# An antibody Fv against an HTH domain-containing protein

The starting design was an antibody Fv that sat across several helices and a short connecting loop of its target, an HTH domain-containing protein from Thermoplasmata. All structures and binding effects described here, however plausible, were computed rather than measured.

Target sequence: MKNYLELSDIFHEKSMEERMVDLASRFKVYRKKAKLTQLELADRSGVSYGSIKRFERTGRISLESLWQLASAVGCDDQLDRIFSAPPLTADDLRG

Starting design: VH: EVQLVESGAEVKKPGSSVKVSCKASGGTSNSYQFSWVRQAPGQGLEWMGRINTFLGLARYAQKFQGRVTITADESTSTAYMELSSLRSEDTAVYYCARPSVKGGGGGLAYWGQGTTVTVSS VL: QSALTQPASVSGSLGQSVTISCTGTSSNIGFYDEVSWYQQHPGKAPNLMIYDSTRAPGVSNRFSGSKSGNTASLTISGLQAEDEADYYCSSYDISNKWVFGGGTKLTVL

A model of the two together, with the target as the first chain:
Amino acid sequence: MKNYLELSDIFHEKSMEERMVDLASRFKVYRKKAKLTQLELADRSGVSYGSIKRFERTGRISLESLWQLASAVGCDDQLDRIFSAPPLTADDLRG
Amino acid sequence: EVQLVESGAEVKKPGSSVKVSCKASGGTSNSYQFSWVRQAPGQGLEWMGRINTFLGLARYAQKFQGRVTITADESTSTAYMELSSLRSEDTAVYYCARPSVKGGGGGLAYWGQGTTVTVSS
Amino acid sequence: QSALTQPASVSGSLGQSVTISCTGTSSNIGFYDEVSWYQQHPGKAPNLMIYDSTRAPGVSNRFSGSKSGNTASLTISGLQAEDEADYYCSSYDISNKWVFGGGTKLTVL
Repeated sequence: MKNYLELSDIFHEKSMEERMVDLASRFKVYRKKAKLTQLELADRSGVSYGSIKRFERTGRISLESLWQLASAVGCDDQLDRIFSAPPLTADDLRG
Repeated sequence: EVQLVESGAEVKKPGSSVKVSCKASGGTSNSYQFSWVRQAPGQGLEWMGRINTFLGLARYAQKFQGRVTITADESTSTAYMELSSLRSEDTAVYYCARPSVKGGGGGLAYWGQGTTVTVSS
Repeated sequence: QSALTQPASVSGSLGQSVTISCTGTSSNIGFYDEVSWYQQHPGKAPNLMIYDSTRAPGVSNRFSGSKSGNTASLTISGLQAEDEADYYCSSYDISNKWVFGGGTKLTVL
């Protein structure tokens, strides 16, 4: 049995796959708050039932389908905010 | 108890357009989707497209892209399918269909009676 | 020409079982678990029988659906005269578009 803490455990950084699953889990909260089954969400969003099952299990989804899901639960404005902050410049970093 | 009632049969000339209506009534499990499926004499079922009325999004089979327009009026629970530049090959029965949100796994649980469109010179 | 391939016809005698196959690709049946089966009698609208291996409400337990890889199957046991009809499979594809098989005529001998 290994009892060591790896350095990554101490400063845990989520992998891309972990972040994708976390996103899907956060979306599932929105779906449940809207009181929608996955089938009802498929009907409302136009995203196939199979795609929604795969998304909620793995976080893998096309961008277009994610927009449709977000729109169906009323949170597509959150997608509008991605990359909305100005990018940092070298001058911004000099302080 | 969901019922889909389509508009009556039509006879059209080549090059013209047809617009078929589908009124939904009954049931408490109404879907936001209307699909259109056609069937030429002696042939199989052919999905033409659908509209999602919640988002206002339509999707069409590649074969009909550019000739079909599917719209809906939520206030009357009525969908419309318009097919333009008609040819004799468009002679068919045109069905509207909807999924059930209580079951059917995305399958088309409710079907209209079909509208016969005949395209003849 | 259909995205989903079905045999053109199958036959069986009263009381026997028949299986109708529906073969697609990894971009439709092989990607999703959403395969539906429809029965259509002459002059009538199609009727949903099976979705995702589940019988639609009111459908006899003589009808069952299954899927393995790119192929879905509809099995009808205890064939009765009224089972004589056309049968269609359907699925979504990866583009969220619906596709039908070419249809299978079942003849009950």

Numbering runs sequentially along each chain. Binder residues are marked VH or VL, and unmarked residues belong to the target.

VH Ser31, VH Tyr32, VH Gln33 and VH Val101 gathered around target Asp43, while VH Arg50 and VH Asn52 hydrogen-bonded to the target backbone nearby. The hydrophobic side chains of CDR-H2 covered Arg44, Ser45, Gln68, Ser71 and Ala72, and VH Arg59 paired with Glu64. The light chain met the stretch from Ser48 to Arg54. This design was the first template, the best design so far, from which each variant was made and against which it was judged.

## The heavy chain around Asp43 and Arg44

The variant VH Q33R/VL F31Q scored far below the template. VH Gln33 had hydrogen-bonded to the backbone of Ala42 and Asp43, and VL Phe31 had rested against Arg54. The variant could not be placed reliably on the target. Arginine may have been too long for the backbone site, but the effects of the two mutations could not be separated.

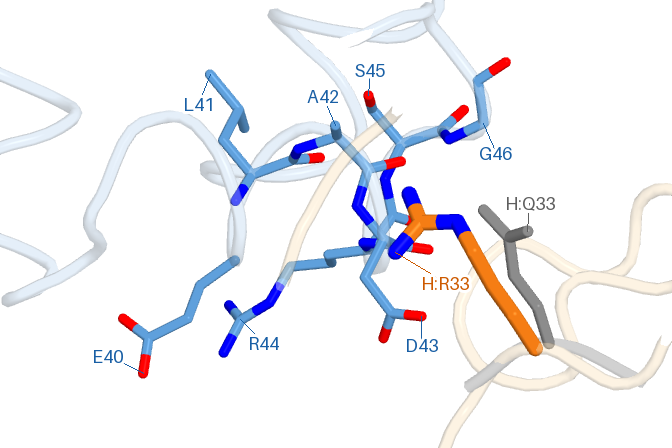
VH Q33R laid onto the template's pose, with the old side chain gray, the new one orange and target residues Glu40 through Gly46 blue. Dashes in these pictures mark polar contacts in a single prediction; only those that persist from model to model count as bonds in the text.

With VH N52S/VH P99N, predicted affinity decreased sharply. VH Asn52 had bonded to the backbone of Asp43 and Arg44, whereas VH Pro99 only grazed Asp43. No dependable pose emerged. Serine might have held those bonds less well, or removing proline might have loosened the base of CDR-H3.

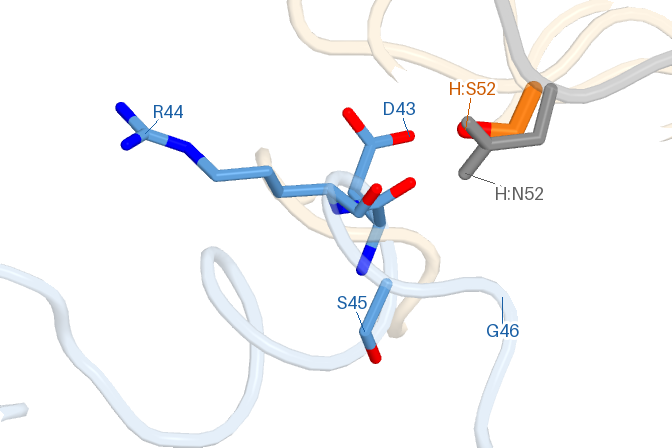
VH N52S laid onto the template's pose, beside target Asp43, Arg44, Ser45 and Gly46.

The pair VH Y32I/VH R59S was predicted to be harmful. VH Tyr32 had lain against Asp43 and Arg44, and VH Arg59 had formed a salt bridge with Glu64 and a hydrogen bond to Gln68. The new contacts were uncertain, but isoleucine lacks the flat aromatic face, and serine was probably too short to reach either of arginine's partners.

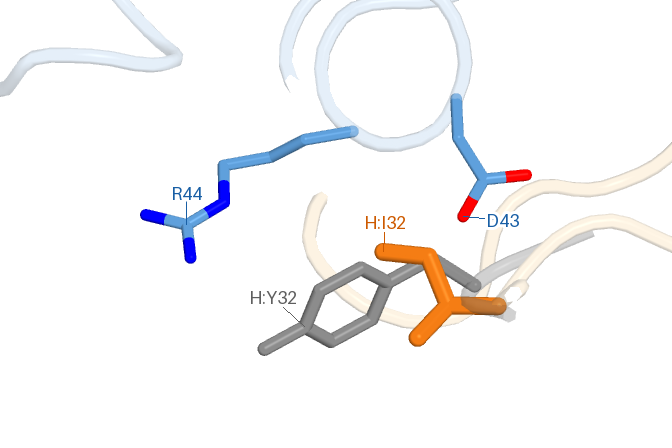
VH Y32I beside target Asp43 and Arg44.

For VH S31D/VH F54L, the predicted effect was strongly negative. VH Ser31 had hydrogen-bonded to Asp43, and the ring of VH Phe54 had covered Arg44 and Ala72. The binding geometry was unresolved, although an aspartate facing Asp43 would be expected to repel it.

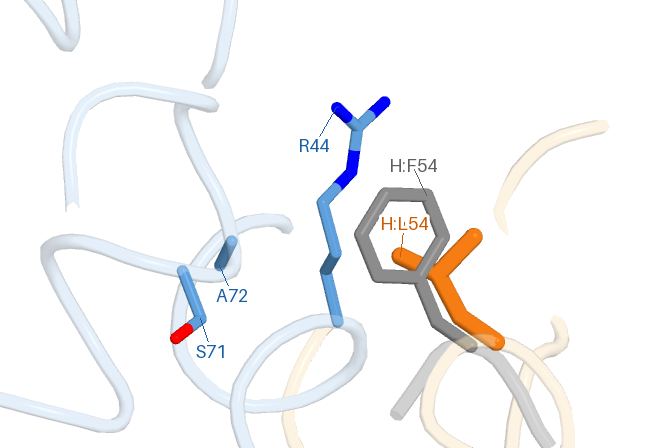
VH F54L laid onto the template's pose, near target Arg44, Ser71 and Ala72.

Predicted affinity was lower for VH F54L/VL D33A, which also lacked a trustworthy pose. VL Asp33 had only brushed Lys53, so loss of the phenyl ring seemed the likelier cause, though VH F54L was never tested alone. The steeper fall in the preceding variant suggested an added cost from VH S31D. The starting design remained the template.

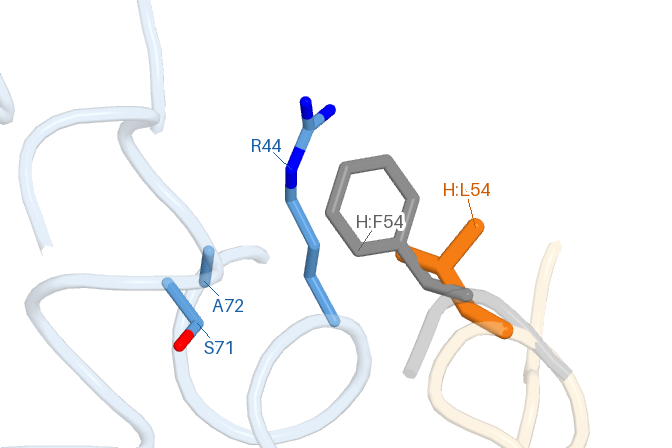
VH F54L near target Arg44, Ser71 and Ala72.

## CDR-H3 and the light-chain loops

The combination VH S100N/VL F31D scored far above the template and replaced it. VH Ser100 had made only glancing contact with Leu39, and VL Phe31 had leaned on Arg54; neither replacement touched the target consistently. Their neighbours changed instead. VH Val101 gained contact with Glu40, and VL Tyr32 left Ser51 to lie against Lys53 and form a backbone hydrogen bond with it. VH Gln33 lost its bond to Ala42. The predicted gain may therefore have come from the loops settling differently, through either mutation or both.

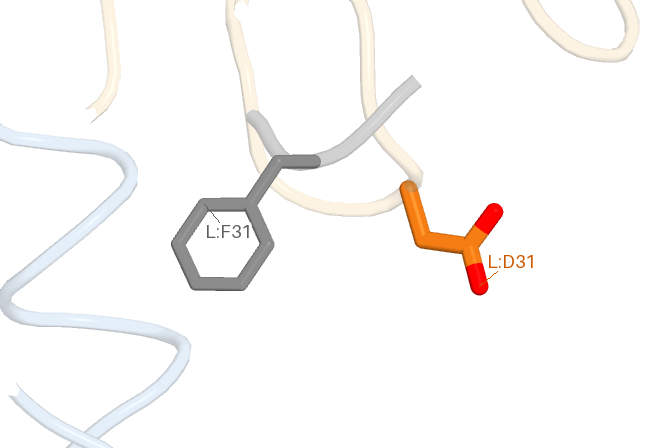
VL F31D, with the old binder laid onto the new pose and no target residue near enough to draw.

With VL E34A/VL I94D, predicted affinity increased, and both mutations were carried forward. In the template, VL Glu34 had contacted Tyr49 and formed a salt bridge with Lys53. Alanine merely skimmed Tyr49, but VL Asp52 took over the pairing with Lys53. In CDR-L3, VL Asp94 came just within reach of Arg54, where isoleucine had made no lasting contact. Negative charge may have been better distributed along this basic helix.

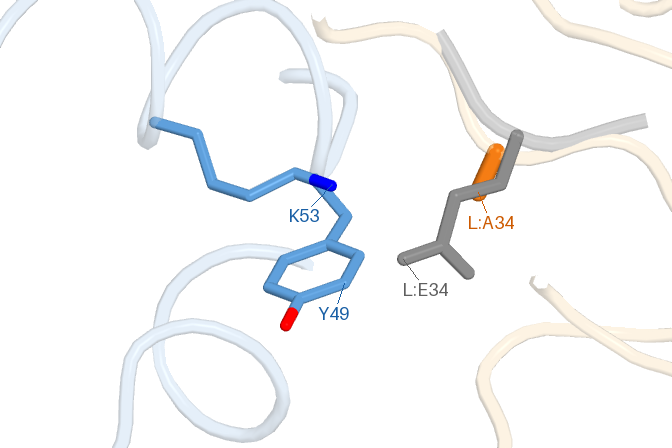
VL E34A beside target Tyr49 and Lys53.

The mutations VH G103R/VH A109Y were predicted to be helpful and joined the template. Neither CDR-H3 position held a steady contact with the target before or after, so the contacts did not explain the result.

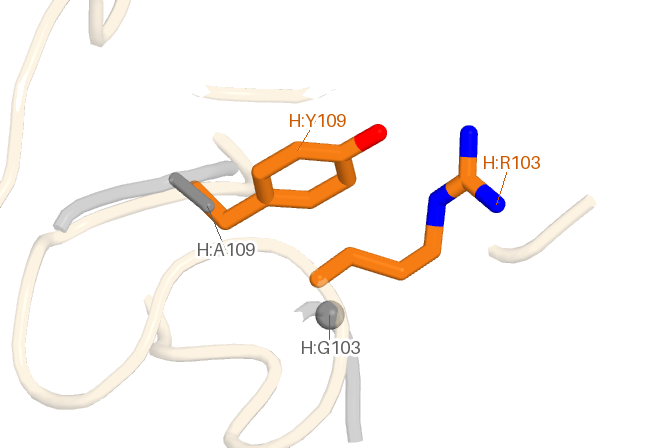
VH G103R/VH A109Y, with no target residue near enough to draw.

## The surface from Leu39 to Ser48 and the adjoining helix

The predicted effect of VH Y32S/VH V101P was negative. Serine preserved the backbone hydrogen bond from VH position 32 to Asp43 but lost the ring's contact with Arg44. VH Val101 had touched Leu39, Glu40 and Asp43, whereas proline reached only Asp43. Thinner packing at both sites was a plausible cause.

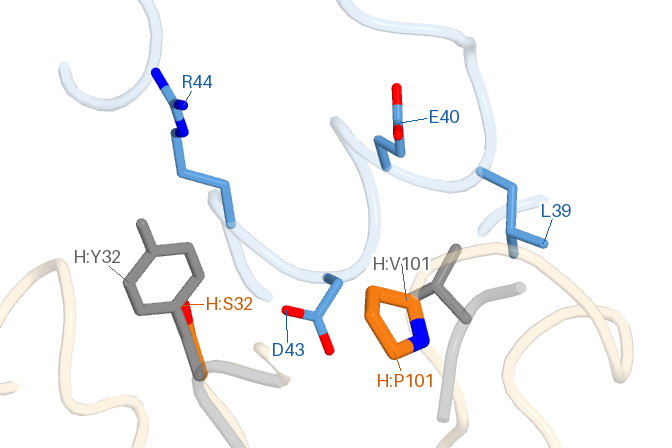
VH Y32S/VH V101P beside target Leu39, Glu40, Asp43 and Arg44.

The variant VH N52T/VH R59Y was predicted to be harmless, scoring about level with the template, which was retained. Threonine kept asparagine's bonds to the backbone of Asp43 and Arg44. Tyrosine gave up the Glu64 salt bridge but still bonded to Gln68, and it both touched Gly46 and bonded to its backbone. VH Gln33 also regained its bond to Ala42. These additions may have offset the lost charge pair.

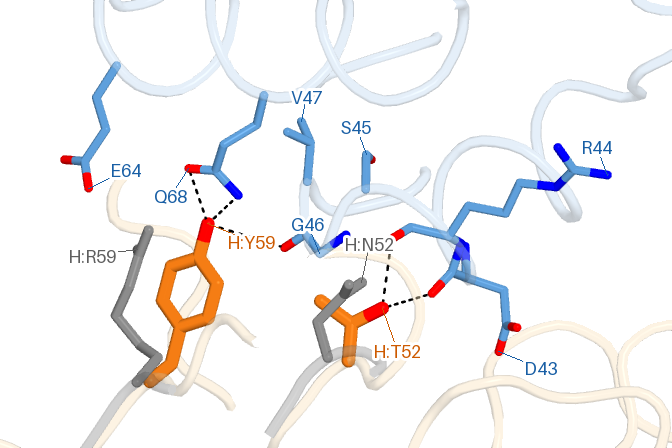
VH N52T/VH R59Y with target Asp43 through Val47, Glu64 and Gln68.

Predicted affinity was much lower with VH L55Q/VH V101F. VH Leu55 had nestled against Ser45, Gln68 and Ser71; glutamine stayed against Ser45 and bonded to the Gln68 backbone, but lost Ser71. Phenylalanine at VH position 101 exchanged Glu40 for Ala42. Meanwhile, VL Tyr32 lost its packing against Gly50 and Lys53, and VL Tyr51 parted from Leu39. The bulky ring may have displaced the light chain, and the new hydrogen bond may not have repaid the loss of leucine's nonpolar surface.

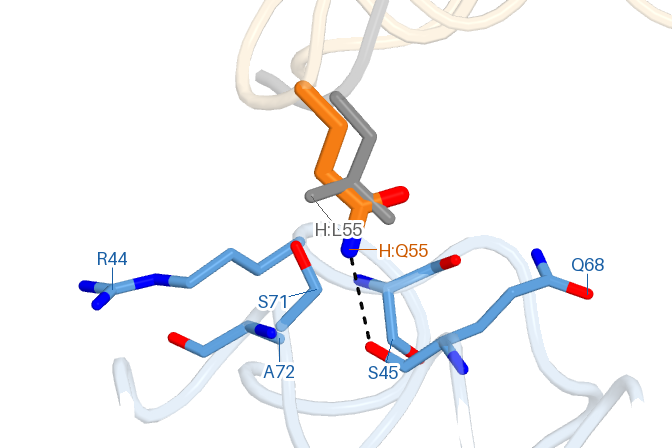
VH L55Q among target Arg44, Ser45, Gln68, Ser71 and Ala72.

The pair VH N52L/VL N96M scored below the template. Leucine touched Gly46 but could not reproduce the backbone bonds made by VH Asn52. VL Asn96 had bonded to Ser65 and the Ser48 backbone, whereas methionine spread over Gly46, Val47, Glu64, Ser65 and Gln68 without such bonds. VH Arg50 also lost its bond to Gly46, although VL Tyr92 gained one. Broader nonpolar contact apparently did not make up for the polar interactions.

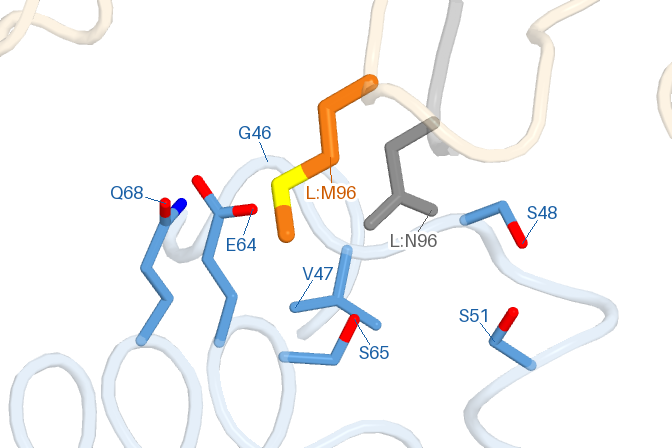
VL N96M near target Gly46, Val47, Ser48, Glu64, Ser65 and Gln68.

## CDR-H1 and CDR-L1

The combination VH Y32E/VH P99E was predicted to be very harmful. It removed the ring beside Arg44 and introduced carboxylates at positions that had both adjoined Asp43. The model gave no reliable arrangement, so repulsion by Asp43 remained an inference. As with VH P99N, loss of the rigid proline may also have mattered.

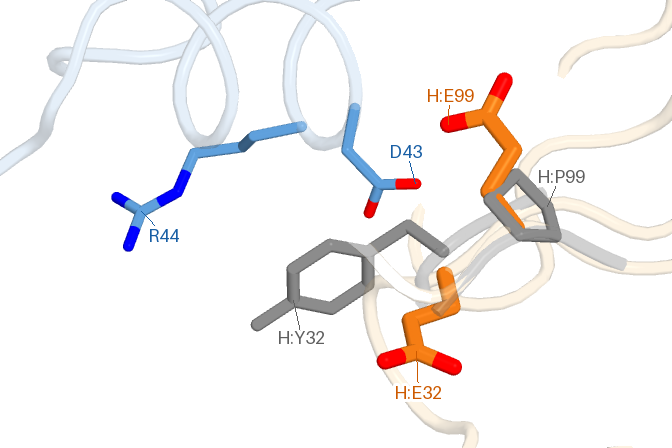
VH Y32E/VH P99E laid onto the template's pose, beside target Asp43 and Arg44.

After VH Q33K/VL Y32A, predicted affinity decreased greatly. VH Gln33 had bonded to the Asp43 backbone, and VL Tyr32 had stretched across Gly50, Lys53, Arg54 and Arg57. The variant's placement was uncertain, but alanine could hardly have covered that surface. Lysine, like arginine earlier, may have fitted VH position 33 poorly despite the acidic residue nearby.

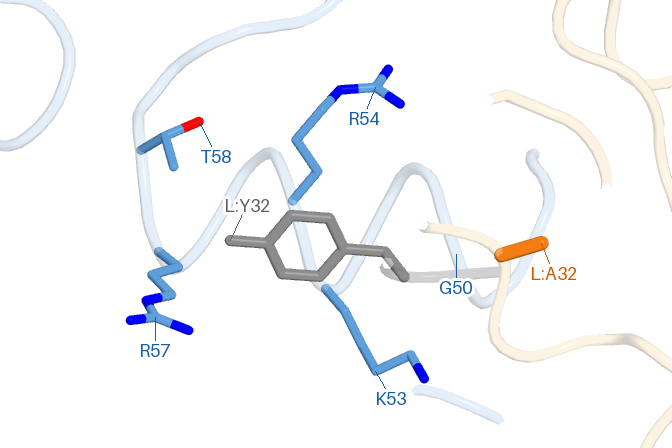
VL Y32A laid onto the template's pose, near target Gly50, Lys53, Arg54, Arg57 and Thr58.

For VL Y32D/VL V35F, the predicted effect was negative. Aspartate kept the contacts with Gly50 and Lys53 and formed a salt bridge with Arg57, but lost the ring's packing against Arg54 and Arg57. Aromatic coverage seemed to matter more here than complementary charge. However, VL position 35, which had no steady target contact in either form, could have contributed indirectly.

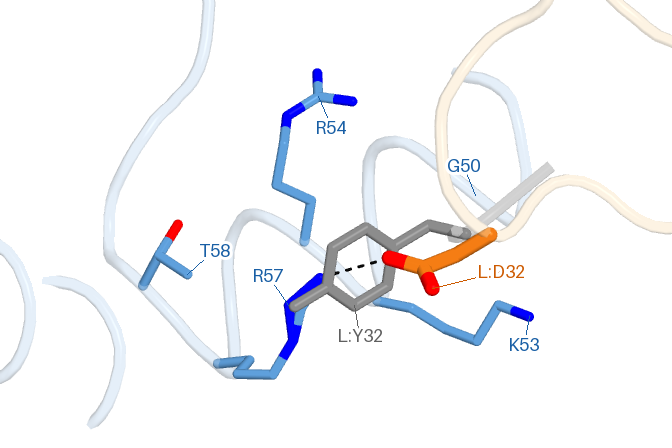
VL Y32D near target Gly50, Lys53, Arg54, Arg57 and Thr58.

## The interface as a whole

The best design carried VH S100N/G103R/A109Y and VL F31D/E34A/I94D. Its predicted affinity was far higher than that of the start, and its interface was modelled with confidence. None of the mutated residues was among its steady contacts, which suggested that they acted indirectly.

Final design: VH: EVQLVESGAEVKKPGSSVKVSCKASGGTSNSYQFSWVRQAPGQGLEWMGRINTFLGLARYAQKFQGRVTITADESTSTAYMELSSLRSEDTAVYYCARPNVKRGGGGLYYWGQGTTVTVSS VL: QSALTQPASVSGSLGQSVTISCTGTSSNIGDYDAVSWYQQHPGKAPNLMIYDSTRAPGVSNRFSGSKSGNTASLTISGLQAEDEADYYCSSYDDSNKWVFGGGTKLTVL

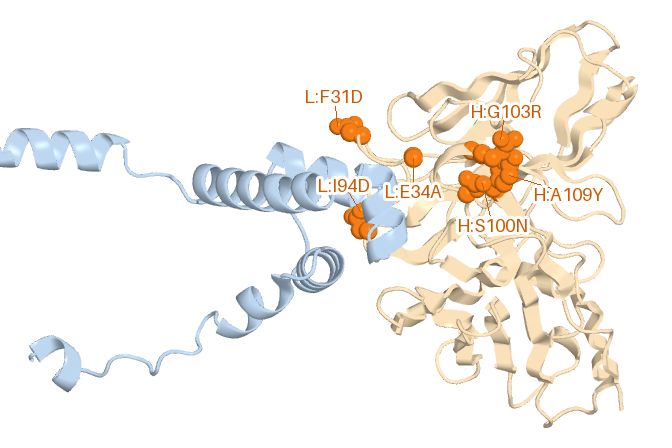
The final complex, with the target pale blue, the binder pale orange and side chains that differ from the start as orange spheres.

Because mutations came in pairs, preferences at single positions remained inferences. The predictions favored neutral polar side chains around Asp43: VH Ser31, VH Gln33 and asparagine at VH position 52, or threonine when accompanied by VH Tyr59. VH Arg50 and VL Asn96 supplied hydrogen bonds to the backbone of the target's loop, and a long hydrogen-bonding side chain at VH position 59 reached Gln68.

Around this polar centre, the predictions favored aromatic rings at VH positions 32 and 54 against Arg44, and at VL position 32 along the helix from Gly50 to Arg57. Aliphatic side chains suited VH position 55 near Gln68 and VH position 101 near Leu39. The predictions disfavored acidic residues facing Asp43, long basic residues at VH position 33, replacement of VH Pro99, loss of those aromatic rings, and the exchange of hydrogen bonds to the target backbone for hydrophobic bulk.